# Designing a minibinder against a Pedobacter RES domain protein

A phenylalanine on one of the target's helices presents its aromatic ring to the binder, with charged and polar residues nearby. The target is a RES domain-containing protein from Pedobacter, possibly just one domain of it, and the binder has 91 residues. Every structure and outcome here is computed, so experiments could tell a different story.

Target sequence: MVLYRISNCKHARDYSGTGAKLFGGRWNSVGIPLHYMAGTRALAALEVLVNKNSMINSKNLCLTVFELPENSIQTLDKTSLPENWKAYPAPLSLAKLGDTFVRENKFLLLKVPSSIIDDEFNFLMNVNHTLVDKIKIIEVKPFSFDNRLL

Starting binder: DEFSEDDIEFVASVNKVANEYLDNPEGKSEEEIKEEIKKIFEKYFKDKKLKDKLEFLEELQKKIFGEYYDPLSDSYPSYIQIIELPKKVLQ

Predicted starting complex, target first:
Amino acid sequence: MVLYRISNCKHARDYSGTGAKLFGGRWNSVGIPLHYMAGTRALAALEVLVNKNSMINSKNLCLTVFELPENSIQTLDKTSLPENWKAYPAPLSLAKLGDTFVRENKFLLLKVPSSIIDDEFNFLMNVNHTLVDKIKIIEVKPFSFDNRLL
Amino acid sequence: DEFSEDDIEFVASVNKVANEYLDNPEGKSEEEIKEEIKKIFEKYFKDKKLKDKLEFLEELQKKIFGEYYDPLSDSYPSYIQIIELPKKVLQ
Repeated sequence: MVLYRISNCKHARDYSGTGAKLFGGRWNSVGIPLHYMAGTRALAALEVLVNKNSMINSKNLCLTVFELPENSIQTLDKTSLPENWKAYPAPLSLAKLGDTFVRENKFLLLKVPSSIIDDEFNFLMNVNHTLVDKIKIIEVKPFSFDNRLL
Repeated sequence: DEFSEDDIEFVASVNKVANEYLDNPEGKSEEEIKEEIKKIFEKYFKDKKLKDKLEFLEELQKKIFGEYYDPLSDSYPSYIQIIELPKKVLQ
């Protein structure tokens, strides 16, 4: 399957989960590495756009296209989420779900709902899973927003 | 762009301590967290005033966040709480 990420070009080939490990995230606690990818290019762009205050320099963005195996995906049960799961900041219980996924180490990917676009998904890679060796970087290219979005 | 492994480990150590307190403030007192951060500072810094150590840490955290940040993770609120904690407990 093909997944997408927009990040600083300096780290465009990085899938170590270092940023998530250092600062935590919606689906992981500090200390737990996860590599976040979007299901579509458009979702990747929107996720960056809604977080623009955390991006210091939008001129240094790259789009990375990943190819991963499709046979090791855990799907998160959306009906088990708290009512406020879309909140910003996220409820801490979401991070515990991602932490459990990593700790159990049964699947390569956790498929989670997007908090910003209904019926679209982000995919979280457990960087310690044995199938990480199957990841391929298909393309890395400079990314910029259309000026009408800025 | 020019982070050593020691720089990243320093930030990781401080952030882990800060997050442990933020996640479970009943598990450790503010004074215990203060002492843990001081020990991390002693390992990383040789001779600097506390104000200078805190400024360096904040600038390093900000720079690392800008370069390694995962925009899909929604980590900005967590990042803000984490960088504010050392200043709160040490000042």

That phenylalanine is target F23. Substitutions always refer to the binder, and each variant is built on and compared with the current lead, initially the starting design.

## D1N/Y79N

Q: What happens when two loop residues become asparagine?

A: The modelled interaction gets much weaker. Position 1 loses its backbone hydrogen bond to target K10. N79 still touches target F23 and adds a bond to its backbone, but that may not replace an aromatic ring.

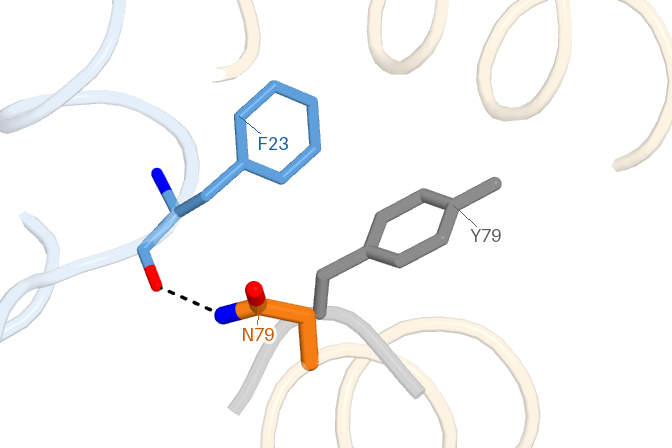
Y79N beside target F23, with the old side chain gray, the new one orange and target residues blue. Only one of the repeated predictions is pictured each time, with dashes for its possible hydrogen bonds; the text goes by what most predictions agree on, which may be fewer bonds.

## Y69G/P77A

Q: How does the long loop after helix 3 respond to smaller residues?

A: This variant ranks far lower. Glycine gives up the tyrosine's hydrogen bond to target S54 and its packing on S54 and M55, while A77 keeps touching target Y88 and P89. Both substitutions may also loosen the loop.

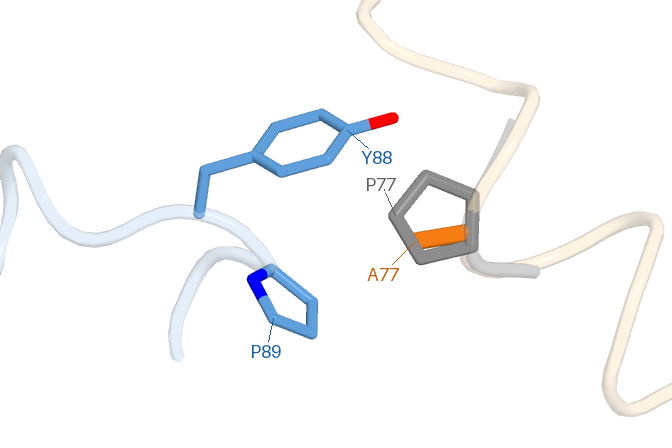
P77A with target Y88 and P89.

## K16R/L72Y

Q: What follows from arginine in helix 1 and tyrosine in the long loop?

A: A much weaker modelled interaction. Position 16 only grazes target V30 either way. Y72 hydrogen-bonds to the backbone of target I6 and A44 but leaves the leucine's contacts with target M37 and A38. The rigid ring may fit this pocket poorly.

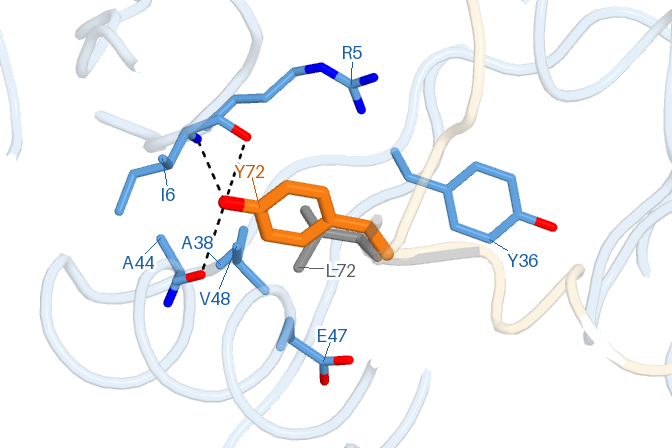
L72Y among target R5, Y36, A38, A44 and V48.

## N15K/Y79Q

Q: How do lysine in helix 1 and glutamine in the long loop fare?

A: They rank far lower, with no reliable binding pose. In the current lead, N15 hydrogen-bonds to the backbone of target L22 and Y79 rests on target F23. Disturbing both may unsettle that patch.

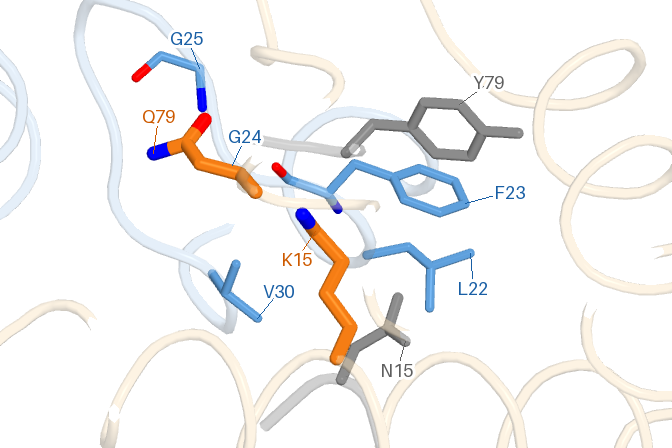
N15K/Y79Q laid onto the earlier design's pose, near target L22, F23 and V30.

## Y69H/D70E/I82R

Q: What about two loop substitutions plus arginine in helix 4?

A: The ranking falls steeply, and the model cannot place the binder confidently. The original residues supply packing on target M55 (Y69), a salt bridge to target R5 (D70) and packing on target F23 (I82). Which change matters most is unclear.

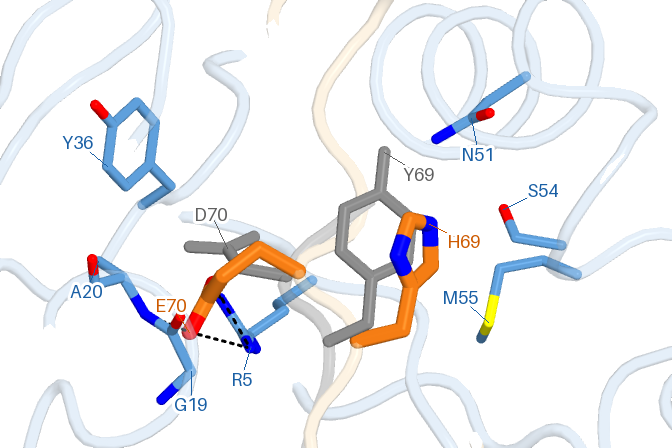
D70E and Y69H near target R5, S54 and M55.

## E67G/S73K

Q: What do glycine in helix 3 and lysine in the long loop do?

A: The modelled interaction weakens greatly, leaving the pose uncertain. Glycine cannot make the glutamate's salt bridge to target K10 or hydrogen bond to target H11. Lysine may crowd the spot where S73 pairs its backbone with that of target R26.

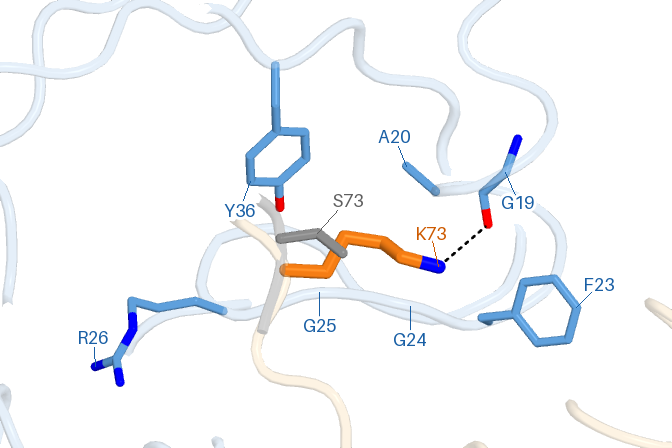
S73K near target G24, R26 and Y36.

## G66I/L72M/I82F

Q: How does the binder fare with these hydrophobic substitutions in helix 3, the long loop and helix 4?

A: The modelled interaction gets stronger, and this becomes the current lead. I66 packs against target I56, which glycine only brushed. M72 keeps target Y36, M37 and A38, drops E47 and adds R5, A44 and V48, perhaps because its flexible chain follows the pocket's shape. F82 spans target F23 and V30. No substitution earns the credit alone.

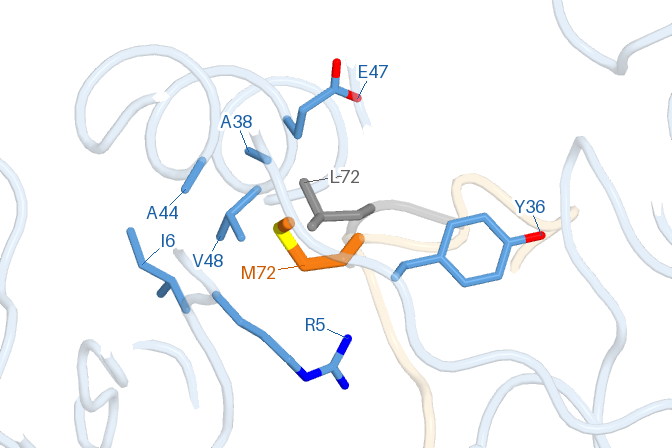
L72M among target R5, Y36, A38, A44 and V48.

## E9D/M72A/F82Q

Q: What if helix 1 takes a shorter acid, the loop an alanine and helix 4 a glutamine?

A: The variant ranks far lower. D9 loses the salt bridge to target K21, A72 leaves the pocket largely empty, and Q82 only skims target F23. Lost reach and lost hydrophobic contact are plausible causes.

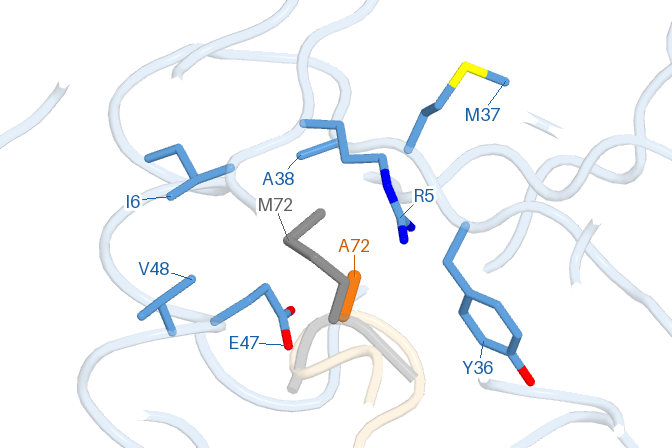
M72A among target Y36, M37, A38 and E47.

## Y76L/Q81R

Q: What comes of leucine in the long loop and arginine in helix 4?

A: A weaker modelled interaction. L76 packs on target Y88 and P89, where tyrosine only grazed Y88, and neither residue at 81 holds a steady contact. The contacts do not explain the decline.

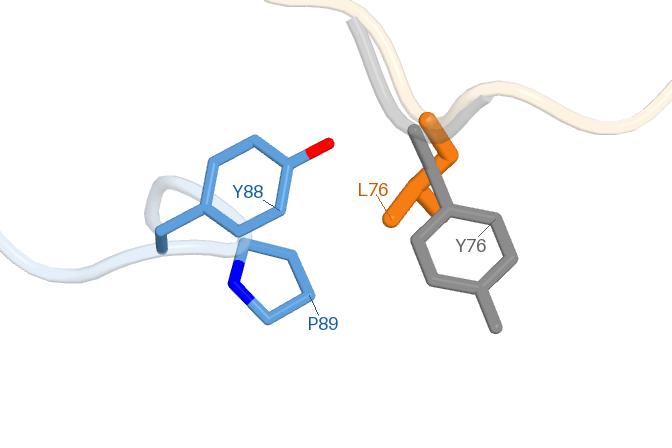
Y76L with target Y88 and P89.

## F65A/Y68H/F82M

Q: What happens when aromatic residues in helices 3 and 4 are replaced?

A: The design drops far down the ranking. A65 still touches target F23, but H68 loses target T18, and M82 leaves F23 and scarcely reaches target V30. Thinner cover over this hydrophobic patch may be responsible.

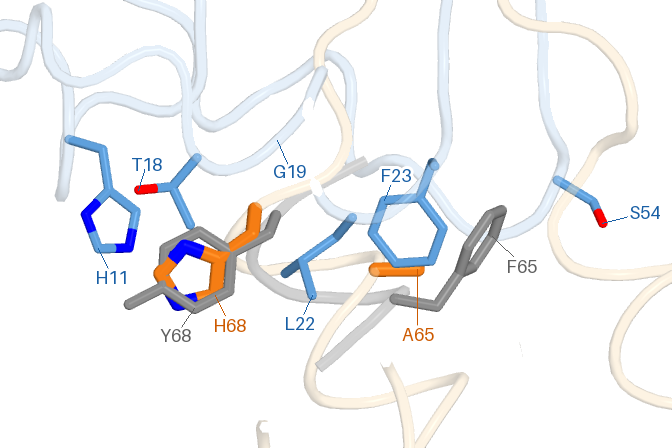
Y68H and F65A near target H11, T18, L22 and F23.

## F65W/D74L

Q: How do a larger ring in helix 3 and leucine in the long loop compare?

A: The modelled interaction is much weaker. W65 stays on target F23. L74 touches target R26 and E47 but forfeits the aspartate's salt bridge to R26 and hydrogen bond to target N51, probably a poor trade in such polar surroundings.

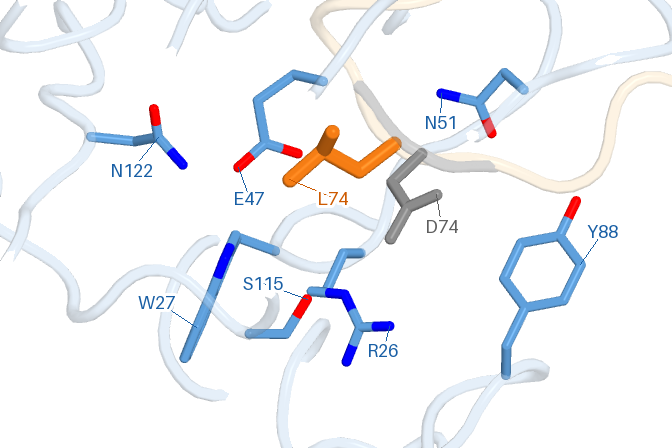
D74L near target R26, E47, N51 and Y88.

## E67A/S73T

Q: What is the effect of alanine in helix 3 and threonine in the long loop?

A: It ranks far lower, and no dependable pose emerges. Alanine cannot keep the polar links to target K10 and H11. Threonine's extra methyl may crowd the site where S73 bonds to the backbone of target G24 and R26.

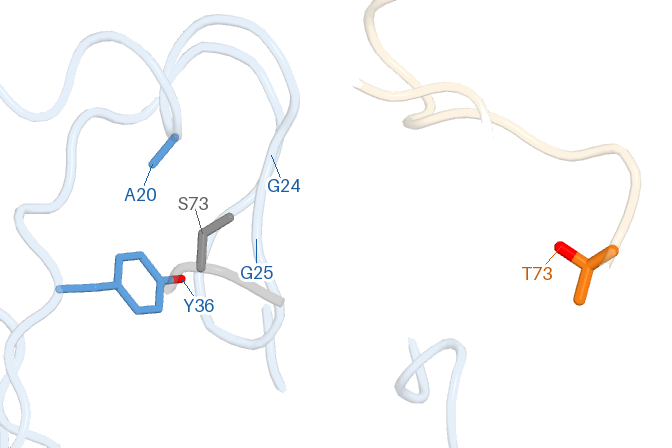
S73T laid onto the earlier design's pose, near target G24, G25 and Y36.

## E67M/Y69D

Q: What if helix 3 loses an acid and the long loop gains one?

A: The modelled interaction weakens sharply. M67 keeps the packing on target K10 and H11 but loses the salt bridge and hydrogen bond, suggesting that bulk alone is insufficient. D69 leaves target S54 and M55 for F23, an unlikely partner for a charge.

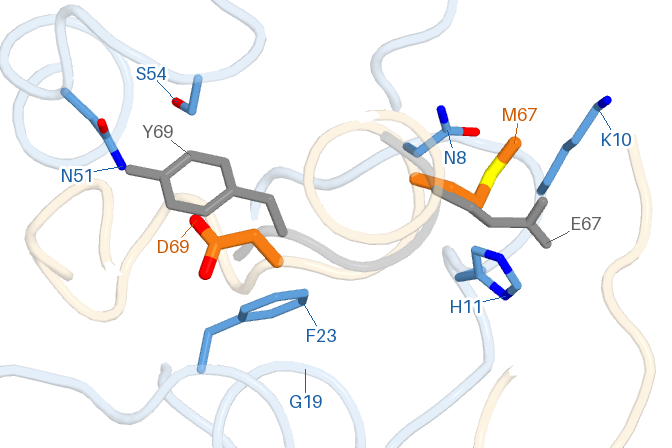
E67M and Y69D near target K10, H11, F23 and S54.

## I8V/N15R/F82Y

Q: Where do two helix 1 substitutions and tyrosine in helix 4 leave the design?

A: It ranks lower. Position 8 remains marginal, and R15 keeps the bond to the backbone of target L22 while adding contact with target F23. Y82 loses F23 and only grazes target V30, so its hydroxyl may be unwelcome.

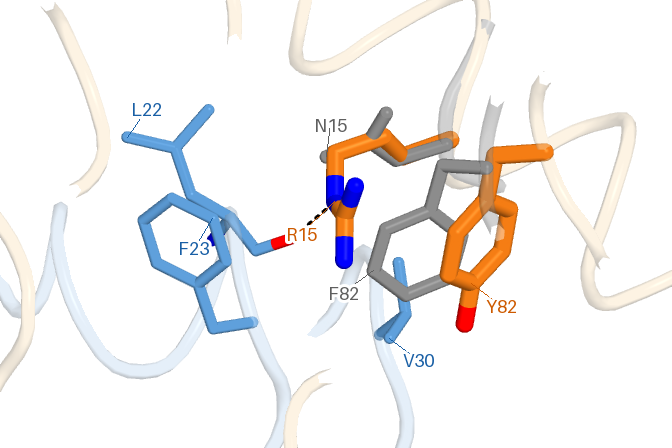
N15R and F82Y near target L22, F23 and V30.

## N19Q/Q81R

Q: What do glutamine in helix 1 and arginine in helix 4 produce?

A: A stronger modelled interaction, making this the current lead. Q19 keeps the contact with target V30, and R81 hydrogen-bonds to the backbone of target F23, which Q81 did not. Binder K62 and Y79 also gain packing on target M55. Since R81 made no steady contact in the lower-ranked Y76L/Q81R, its value probably depends on context.

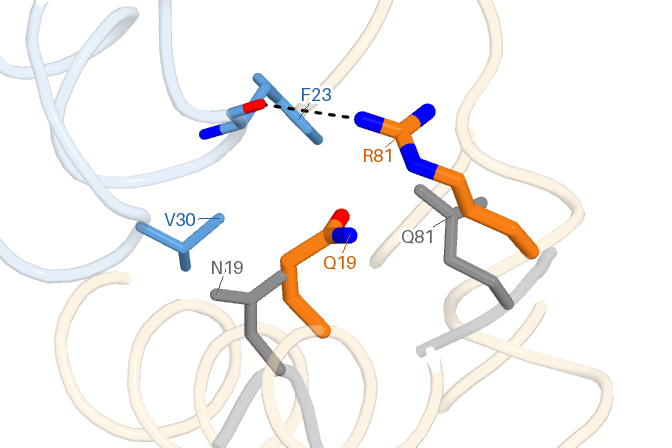
N19Q and Q81R near target F23 and V30.

## D23L/P71Q/S78N

Q: How does leucine in helix 1 work with two amides in the long loop?

A: The variant ranks lower. L23 keeps touching target L92, Q71 retains the contacts with target V48 and N51, and N78 adds a bond to the backbone of target F23. However, binder E9 loses its salt bridge to target K21, and binder V11 and I64 leave target L22, which may outweigh the gain.

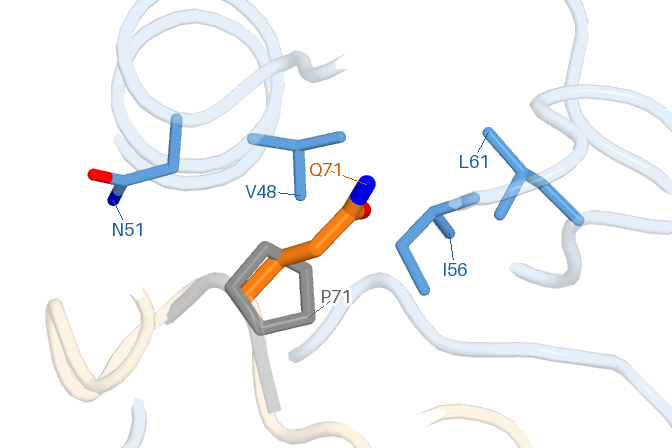
P71Q near target V48, N51 and I56.

## K46P/P71Q

Q: What happens when one loop gains a proline and another loses one?

A: The modelled interaction gets weaker. Position 46 has no steady target contact either way, and Q71 keeps the proline's contacts while adding a bond to the backbone of target N51. Contacts offer no explanation, though P71 may help hold the loop in shape.

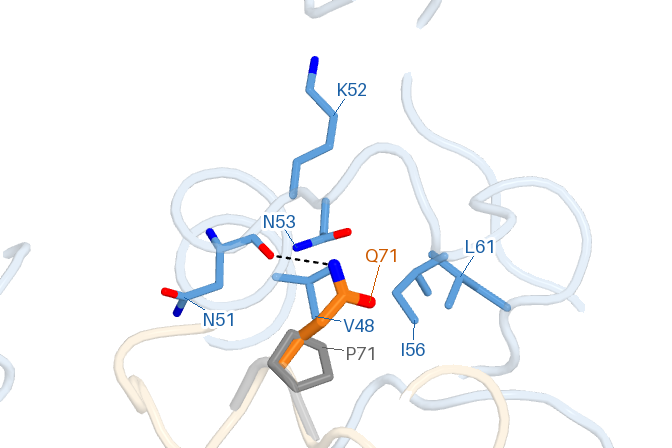
P71Q near target V48, N51 and K52.

## The final design

The best design carries G66I/L72M/I82F together with N19Q/Q81R. It ranks far higher than the start, and its interface is predicted with confidence.

Final binder: DEFSEDDIEFVASVNKVAQEYLDNPEGKSEEEIKEEIKKIFEKYFKDKKLKDKLEFLEELQKKIFIEYYDPMSDSYPSYIRFIELPKKVLQ

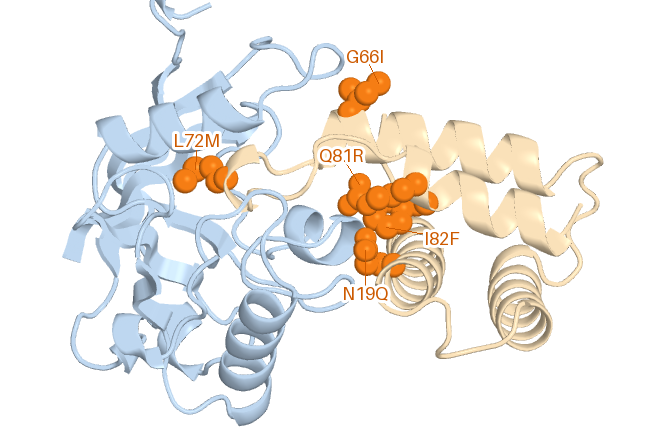
The final complex, with the target pale blue, the binder pale orange and side chains that differ from the start as orange spheres.

## What this target wants

Because substitutions came in groups, preferences at single positions are inferences. The predictions favor hydrophobic cover over target L22, F23 and V30, supplied by binder I64, F65, Y68 and F82. They favor flexible methionine at binder position 72, in the pocket around target Y36, A38 and V48, and hydrophobic contact with target M55 and I56 from binder I66, Y69 and Y79.

Around this packing, they favor acids facing positive charges: binder E9 with target K21, E67 with K10, D70 with R5 and D74 with R26. Binder N15, S73 and, in the final context, R81 add hydrogen bonds to the target's backbone.

The predictions argue against removing those acids, enlarging binder S73, replacing binder P71 with glutamine, putting alanine or tyrosine at position 72, or making position 82 polar. An extra hydrogen bond does not guarantee a stronger modelled interaction, since several lower-ranked variants gain one.